A nanobody against an AP complex sigma subunit

The target was the sigma subunit of an AP complex from Prymnesiophyceae, or possibly one domain of it. The site was a largely helical surface, bordered by strands and loops, with both hydrophobic and acidic side chains.

Target sequence: MILAISIINNFGKCRFIKLYREHMAEQQQQIVVKELFSTLNTRPDGVCNFIDASKWFGKGARIVYRQYATLYFIFAIDASESELGILDLIQVMVEALDRNFKNVCELDIIFNVEQVHWVVDEMVVGGMVAETNMNDILDAVESQARLARQEQGIGNGGVGAQGQPPSF

Starting nanobody: QVKLQQSGGGLVQPGGSLRLSCAASESISSNTIFGWYRQAPGNQRELVATINGRGNTLYADSVKGRFTISRDNAKNTVYLQMNNLEPGDTAVYYCNLLRKKPLFQHDEYWGQGTQVTVSS

Predicted structure:
């Protein structure tokens, strides 16, 4: 089971977090992010991408991560998940984001965290891997984006009584 | 090789206004992100404002409501309108351009810097 997914920059700022098993208060999330970043930031280049996560997520938990430029893509998993399978899943997530934003950057994540949730929610449901096909992920995200644009347009097109302008 | 030519800046009294300009030598596209950074003596360079190819903006908390970043794609130029200037805004201001590449990669370009001084 996937326990959590996060994206943290090389200054320790959390750009995305989703929890699947444990509810965690925002203050506790900030503590975990800070401690995790401190651990990641001190690792030499070329070391393995796996970290014991038992202190944050309980016995048998692991961190699996990959770095892309200034961002760490971080999965917390229990003992039932394959570490190598999660490395491949991270690559799928990053490529889906890159295709969705047409050359993705950190700023795209900051401005469009809802779309990052759409990508992640297509791939992982209730902590279980649900979709890894790139075309299916991207089709679902585009359908959601189209619906969101239609809802915004509907809000402006209402009809006022007796010729009065519609309310905003 | 993109070149960034900055203009504007100078000396202003507290509460005054300045407008910084930065012209790029190449056409601006949807893959282009502009930023304004500043560096005071003894401090690290810090992000002030950024604008992406779609016109989305992000500001440092210290300048929100006082500074406005904008872009003119026809002139390949980005601007920083600075209002209600404070002595703490005194710094060298740098224009930055990021050209996005796949998988969070980018090319980064810097302007020459422009001094802004707010005398108390």
């Amino acid at each position: 089971m996937i326990l959590a997914i996060s994206i943290i920059n090389n200054f320790g700022k959390c750009r995305f977090i989703k929890l699947y098993r444990e509810h965690m208060a925002e203050q506790q999330q900030q503590i975990v992010v800070k401690e995790l970043f401190s651990t990641l930031n001190t690792r030499p280049d070329g070391v393995c991408n796996f970290i014991d996560a038992s202190k944050w997520f309980g016995k048998g938990a692991r961190i699996v991560y990959r770095q892309y430029a200034t961002l760490y893509f971080i999965f917390a998993i229990d003992a039932s998940e394959s570490e190598l399978g999660i490395l491949d899943l991270i690559q799928v997530m990053v490529e889906a984001l890159d295709r969705n934003f047409k050359n993705v950057c950190e700023l795209d994540i900051i401005f469009n965290v809802e779309q990052v949730h759409w990508v992640v929610d297509e791939m992982v449901v209730g902590g279980m891997v649900a979709e890894t096909n790139m075309n299916d992920i991207l089709d679902a995200v585009e359908s959601q984006a189209r619906l969101a644009r239609q809802e915004q347009g509907i809000g402006n097109g209402g009809v006022g009584a007796q010729g009065q302008p519609p309310s905003f | 090789q993109v070149k960034l030519q900055q203009s504007g800046g100078g000396l202003v009294q507290p509460g005054g206004s300045l407008r910084l300009s930065c012209a790029a030598s190449e056409s601006i596209s949807s893959n282009t992100i502009f930023g304004w950074y500043r560096q005071a003596p003894g401090n690290q360079r810090e992000l002030v404002a950024t604008i992406n190819g779609r016109g989305n903006t992000l500001y440092a908390d210290s300048v929100k409501g006082r500074f406005t970043i904008s872009r003119d794609n026809a002139k390949n130029t980005v601007y920083l309108q600075m209002n209600n200037l404070e002595p703490g805004d005194t710094a060298v201001y740098y224009c930055n351009l990021l050209r996005k590449k796949p998988l969070f990669q980018h090319d980064e370009y810097w302007g020459q810097g422009t001094q802004v001084t707010v005398s108390s």

All structures and effects on binding described here came from computational prediction, not from experiments. Residues are numbered sequentially along each chain, without an antibody scheme. Mutations were always in the binder, and each mutant was compared with its parent, the best design up to that point.

In the starting model, the binder's CDR3 set F104 in a pocket formed by target Y68, L71, F73, V94, V104, C105 and I109. Beside it, binder L103 lay against target E95 and D98, and binder K100 formed a salt bridge with target D108. CDR1 and CDR2 met target C105, L107 and F111.

The first mutant combined N52F in CDR2 with K100L, P102N and L103I in CDR3, and if tested it would be expected to fall far behind the parent. It could not be placed reliably on the target. In the parent, K100 had both paired with target D108 and hydrogen-bonded to the backbone of target N103. A leucine side chain can do neither, which made it a plausible culprit, though the other mutations could have contributed.

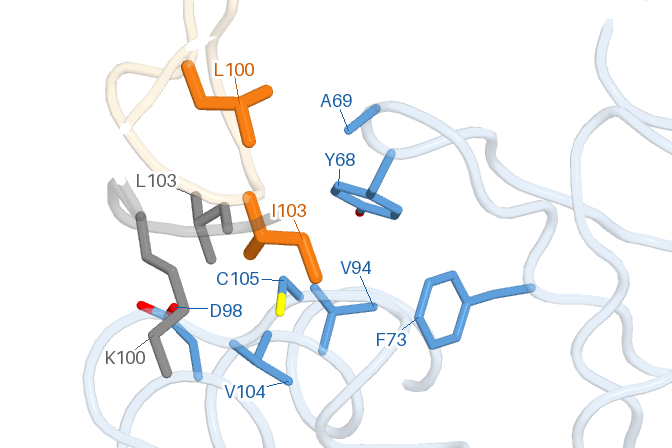
Binder L103I and K100L near target Y68, D98, V104 and C105, with old side chains gray, new ones orange and target residues blue. Throughout, dashed lines are the polar contacts of just the one model drawn; some don't hold up in repeat predictions, and the text doesn't count them.

In terms of predicted binding, T57S in CDR2 with K101E and L103I in CDR3 left the nanobody on par with the parent, which was retained. Binder positions 57 and 101 only grazed the target before and after. I103 kept the backbone hydrogen bond to target D98 and traded packing against target E95 for Y68. A main-chain bond can survive a change of side chain, and this tolerance suggested that L103I had not sunk the previous mutant by itself.

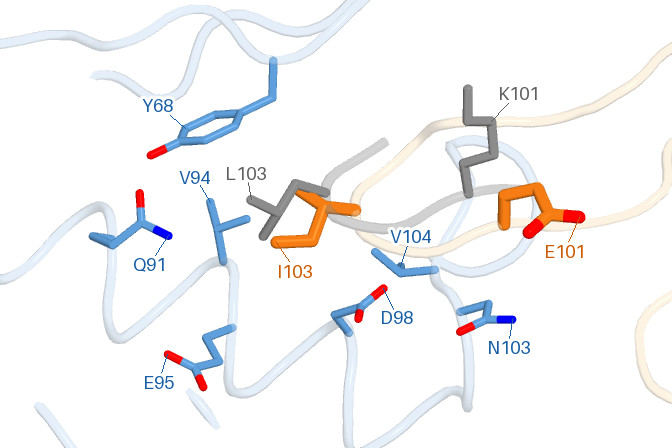
Binder L103I and K101E beside target Y68, E95, D98 and N103.

For N31L in CDR1 with N56Q in CDR2, the computed verdict was a more stable complex. Binder N31 had only brushed target K102 and N103, whereas leucine packed against N103. Glutamine at binder position 56 lay on target F111 as asparagine had, with one more methylene of reach. The extra packing may have helped, but neither mutation was tried alone. Both went into the new parent.

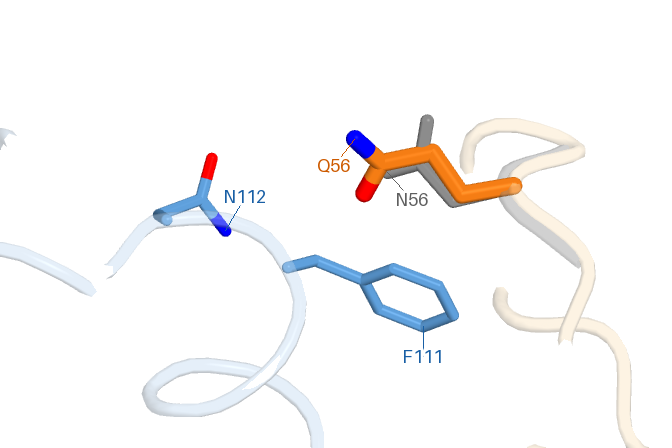
Binder N56Q beside target F111 and N112.

The pair L58M in CDR2 and P102K in CDR3 seemed neutral for modelled binding and was not kept. Methionine stayed on target F111 and reached I110, giving up P166 and F168 in the target's tail. Lysine loosened the contact that proline had made with target N103. Apparently one hydrophobic contact could stand in for another, and the proline was not indispensable.

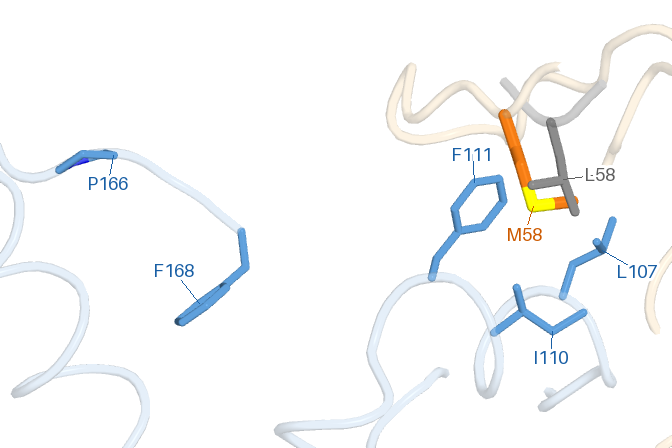
Binder L58M among target L107, I110, F111, P166 and F168.

Q56R with P102Y was predicted to be strongly unfavorable for binding. Binder Q56 had rested on target F111, but arginine found no lasting contact, while the tyrosine packed on target D98 instead of N103. Either the loss at F111 or a bulky ring in the CDR3 turn could have been responsible.

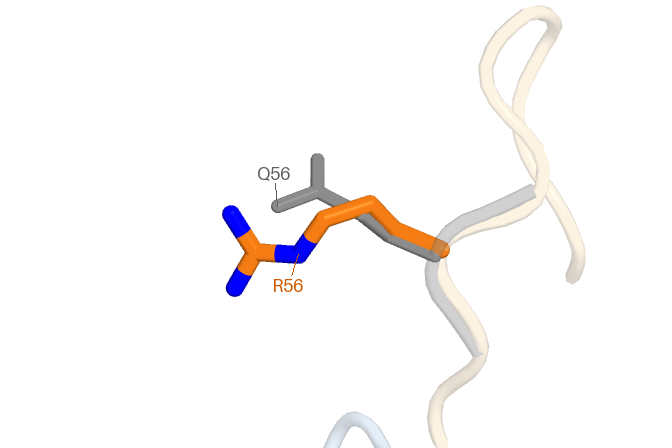
Binder Q56R, with the old binder laid onto the new pose and no target residue near enough to draw.

Modelled next were P102H and F104L, which appeared to impair binding severely. Histidine hydrogen-bonded to target D98 and N103. Leucine still occupied the pocket, against target Y68, L71 and F73, but no longer reached V94 or I109, and the main-chain hydrogen bond with target V104 was gone. The likeliest reading was that a smaller side chain underfilled the pocket and that polar bonds at the rim could not compensate.

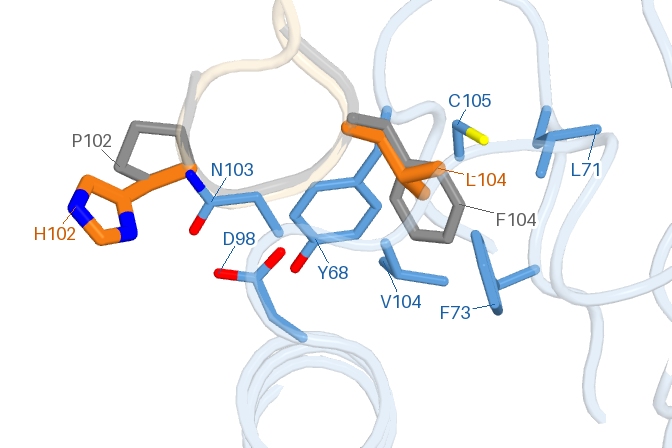
Binder F104L and P102H with target Y68, L71, F73, D98 and N103.

Put to the test, the CDR3 mutant Q105E, H106Q and E108D would be expected to come out ahead of the parent. None of the original residues had held a steady contact. Afterwards binder E105 just reached target A69, binder Q106 just reached target C105, and binder D108 remained free. Elsewhere, binder L58 picked up target S167. These marginal contacts did not really explain the gain. All three mutations were carried forward.

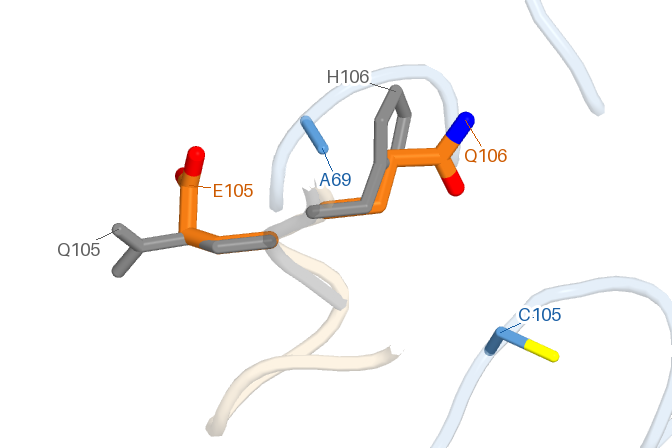
Binder Q105E and H106Q near target A69 and C105.

As a binder, the mutant carrying N52E and Y59F in CDR2 with P102L and F104G in CDR3 was predicted to be far inferior to the parent. No dependable complex emerged. Glycine left nothing to fill the pocket that F104 had occupied, and glutamate put a charge where binder N52 had lain against target F111. The missing ring was probably the larger problem, although it was not isolated.

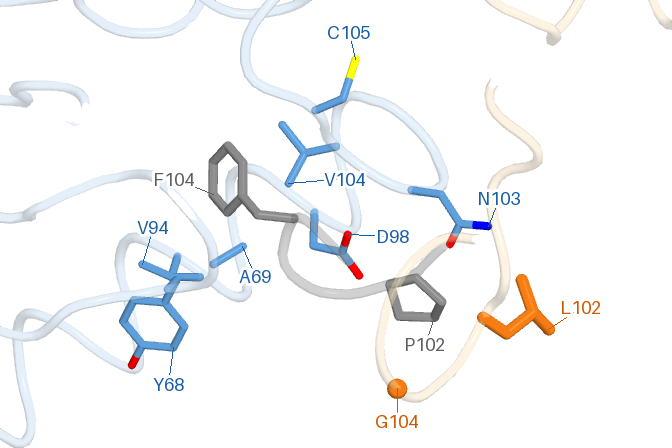
Binder F104G and P102L laid onto the parent's pose, near target Y68, V94, N103 and V104.

On T50M in CDR2 with F104W in CDR3, the model's verdict was a sharply destabilized complex, with no convincing binding mode. Binder T50 had sat against target L107, and F104 had been closely surrounded in its pocket. Both replacements were larger, so crowding at either place was a reasonable guess. Being aromatic may not have been enough for this pocket.

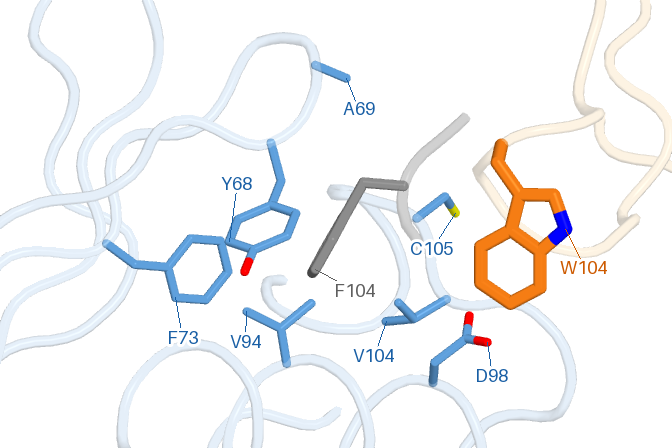
Binder F104W laid onto the parent's pose, among target Y68, F73, V94 and V104.

L31I and I33Q in CDR1, together with L58V, seemed to hurt predicted binding badly. Binder position 31, by now only skimming target K102 and N103, changed little. Q33 still lay on target L107, but offered a polar amide to a hydrocarbon side chain. The shorter V58 touched target L107 and F111 and lost the tail from P166 to F168. Binder T50 also came off target L107, and binder F104 lost its main-chain bond to target V104, suggesting that a poorer fit here had spread to CDR3.

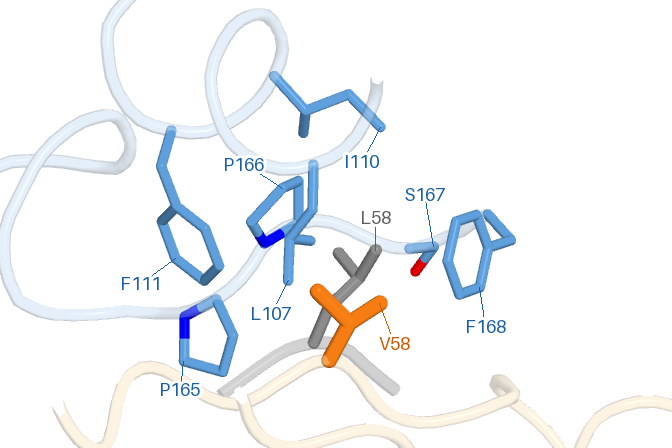
Binder L58V with target L107, I110, F111 and P165 to F168.

The combination of Q56I, K100W and K101Q was computed to be highly unfavorable for binding. The model could not settle on a placement, so only the old contacts offered clues. Binder Q56 had packed on target F111, and binder K101 had been peripheral. Tryptophan at position 100 added bulk and removed the charge that complemented target D108. This again pointed to K100, though again with other mutations present.

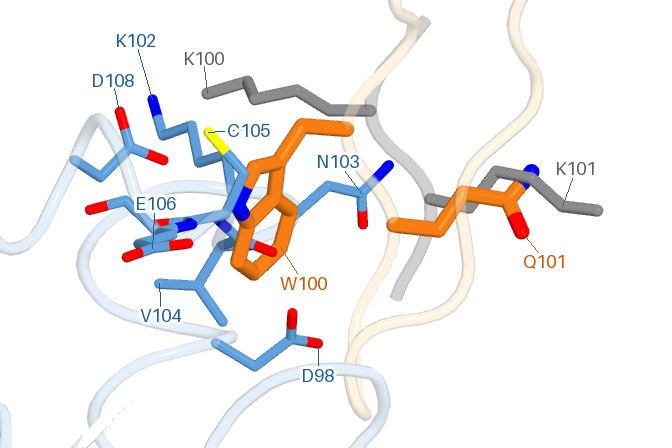
Binder K100W and K101Q laid onto the parent's pose, near target N103, C105, E106 and D108.

When P102S and F104L were modelled together, they appeared to weaken binding greatly, leaving no trustworthy pose. Serine removed the proline that had rested on target N103, and leucine removed the ring from the pocket. F104L had now fared badly alongside two different substitutions at position 102, which strengthened the case for phenylalanine.

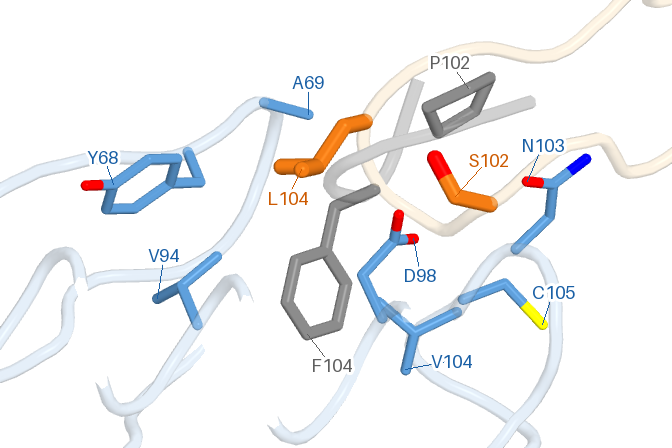
Binder F104L and P102S laid onto the parent's pose, near target Y68, V94, N103 and V104.

In a test, L31I with P102E would be expected to finish level with the parent, so neither was adopted. Binder I31 only grazed target K102, and E102 gave up close packing on target N103. Elsewhere, binder Q56 and D61 gained hydrogen bonds to target N112 and S167 respectively, while binder T50 left target L107. Position 102 had now accepted either charge, as an exposed rim position might. L31I also looked an unlikely cause of the earlier drop with I33Q and L58V.

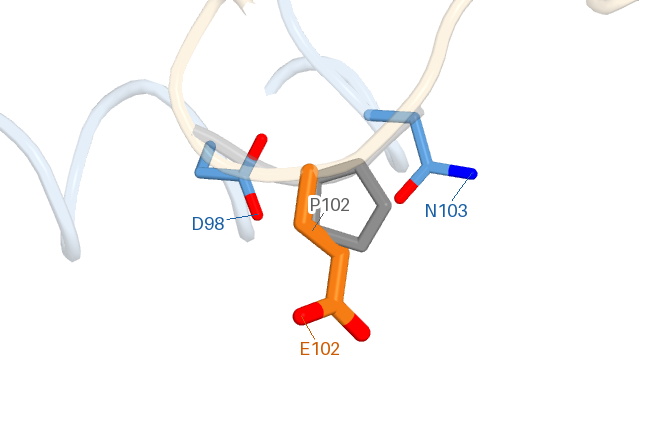
Binder P102E beside target D98 and N103.

As for T57P with K101L, predicted binding was inferior to the parent's. Binder T57 had brushed target F111, whereas proline packed on target P165, and binder Y59, D61 and K64 also gained contacts with that tail. L101 was as peripheral as the lysine. The contacts did not explain the loss, though proline may have strained CDR2, and holding a probably flexible tail may have been worth little.

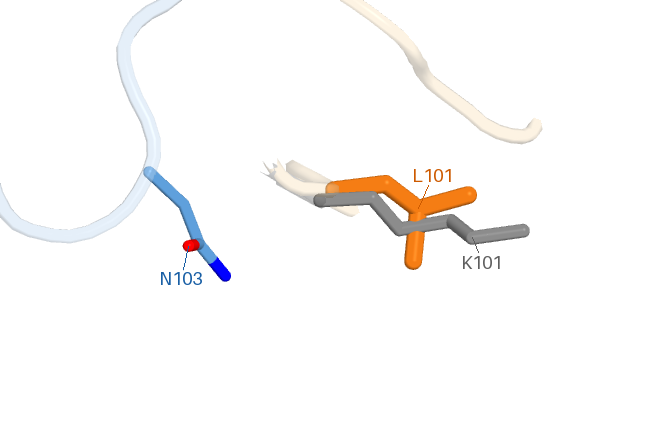
Binder K101L next to target N103.

Another mutant carried T32I in CDR1, G55L and L58I in CDR2, and K101L in CDR3, and the computed verdict was stabilizing for binding. I32 and L55 made no steady contact, and L101 remained at the edge. I58 left the target's tail to pack on I110 and F111 in the target helix, while binder Q56 gained a hydrogen bond to target N112 and binder T50 lost target L107. Methionine had reached I110 without evident benefit, so any contribution from isoleucine presumably lay in its branched shape. All four mutations passed into the new parent, with no way to divide the credit.

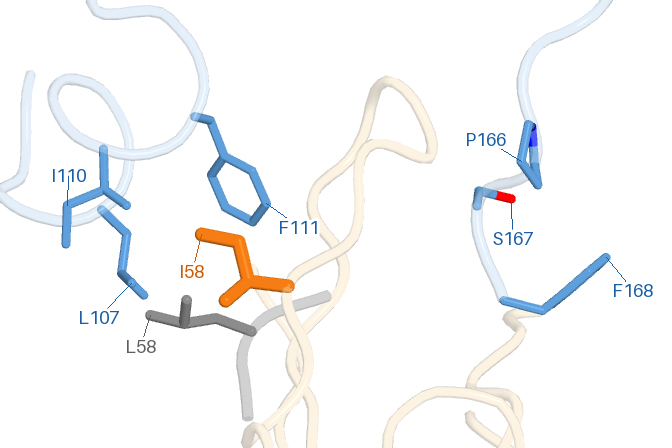
Binder L58I among target L107, I110, F111, P166 and F168.

The set I58L, L101K and E105G seemed to hurt modelled binding and was dropped. Leucine kept target F111 but exchanged I110 for F168, lysine was as marginal as before, and glycine lost the light touch on target A69. This fitted a preference for isoleucine at binder position 58, although the other reversion or a more flexible CDR3 could also have accounted for it.

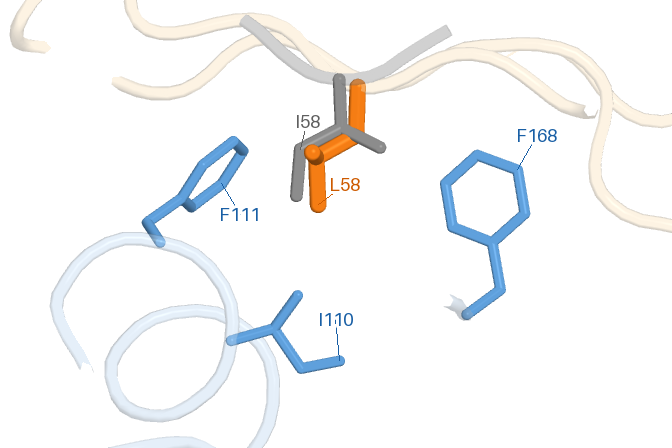
Binder I58L beside target I110, F111 and F168.

F34L in CDR1 with G53S in CDR2 was predicted to be favorable for binding, and both were kept. Neither position had a steady target contact before or after, so the contacts offered no explanation. The effect may have been indirect, with leucine adjusting the packing beneath CDR1 or serine restricting the CDR2 backbone.

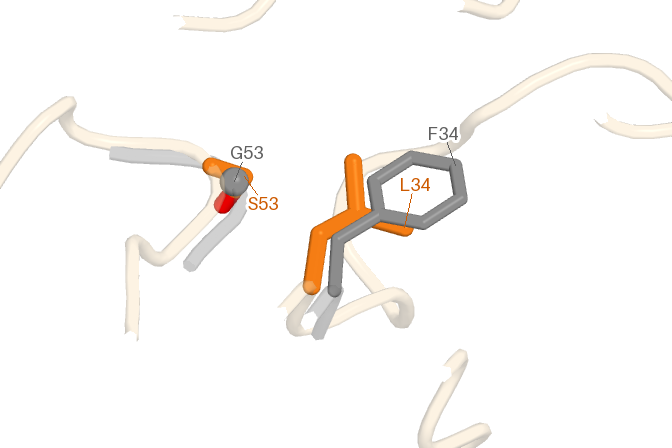
Binder F34L and G53S, with no target residue near enough to draw.

That mutant was the best design overall, predicted to bind far better than the starting nanobody and with a confidently modelled interface. It carried N31L, T32I, F34L, G53S, G55L, N56Q, L58I, K101L, Q105E, H106Q and E108D.

Final nanobody: QVKLQQSGGGLVQPGGSLRLSCAASESISSLIILGWYRQAPGNQRELVATINSRLQTIYADSVKGRFTISRDNAKNTVYLQMNNLEPGDTAVYYCNLLRKLPLFEQDDYWGQGTQVTVSS

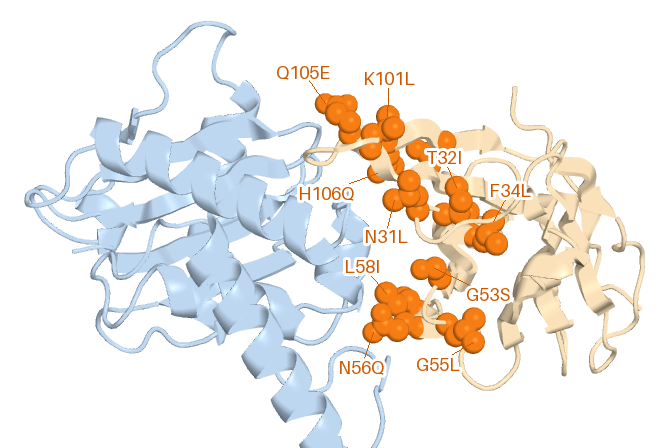
The final complex, with the target pale blue, the binder pale orange and side chains that differ from the start as orange spheres.

Above all, the predictions favored keeping the CDR3 anchor that was present from the start. That meant phenylalanine at binder position 104, filling the pocket around target Y68, L71, F73, V94 and I109 and pairing its backbone with target V104. It also meant lysine at binder position 100, bridging to target D108 and hydrogen-bonding to the backbone of target F101 and N103. At binder position 103, leucine or isoleucine preserved the backbone bond to target D98.

On the patch around target L107, I110 and F111, the predictions favored medium-sized hydrophobic side chains, with isoleucine at binder positions 33 and 58. Neutral amides at binder positions 52 and 56 lay against target F111, and the glutamine at 56 also bonded to target N112. Binder positions 31, 101 and 102 allowed some variety, and the gains came from combinations at the rim or away from the interface.

The changes to avoid, each seen only alongside other mutations, were shrinking or enlarging binder F104, replacing binder K100 with a hydrophobic residue, putting charge at binder position 52 or 56, and making position 33 polar or position 58 smaller. Extra contacts with the target's tail were no guarantee of better predicted binding.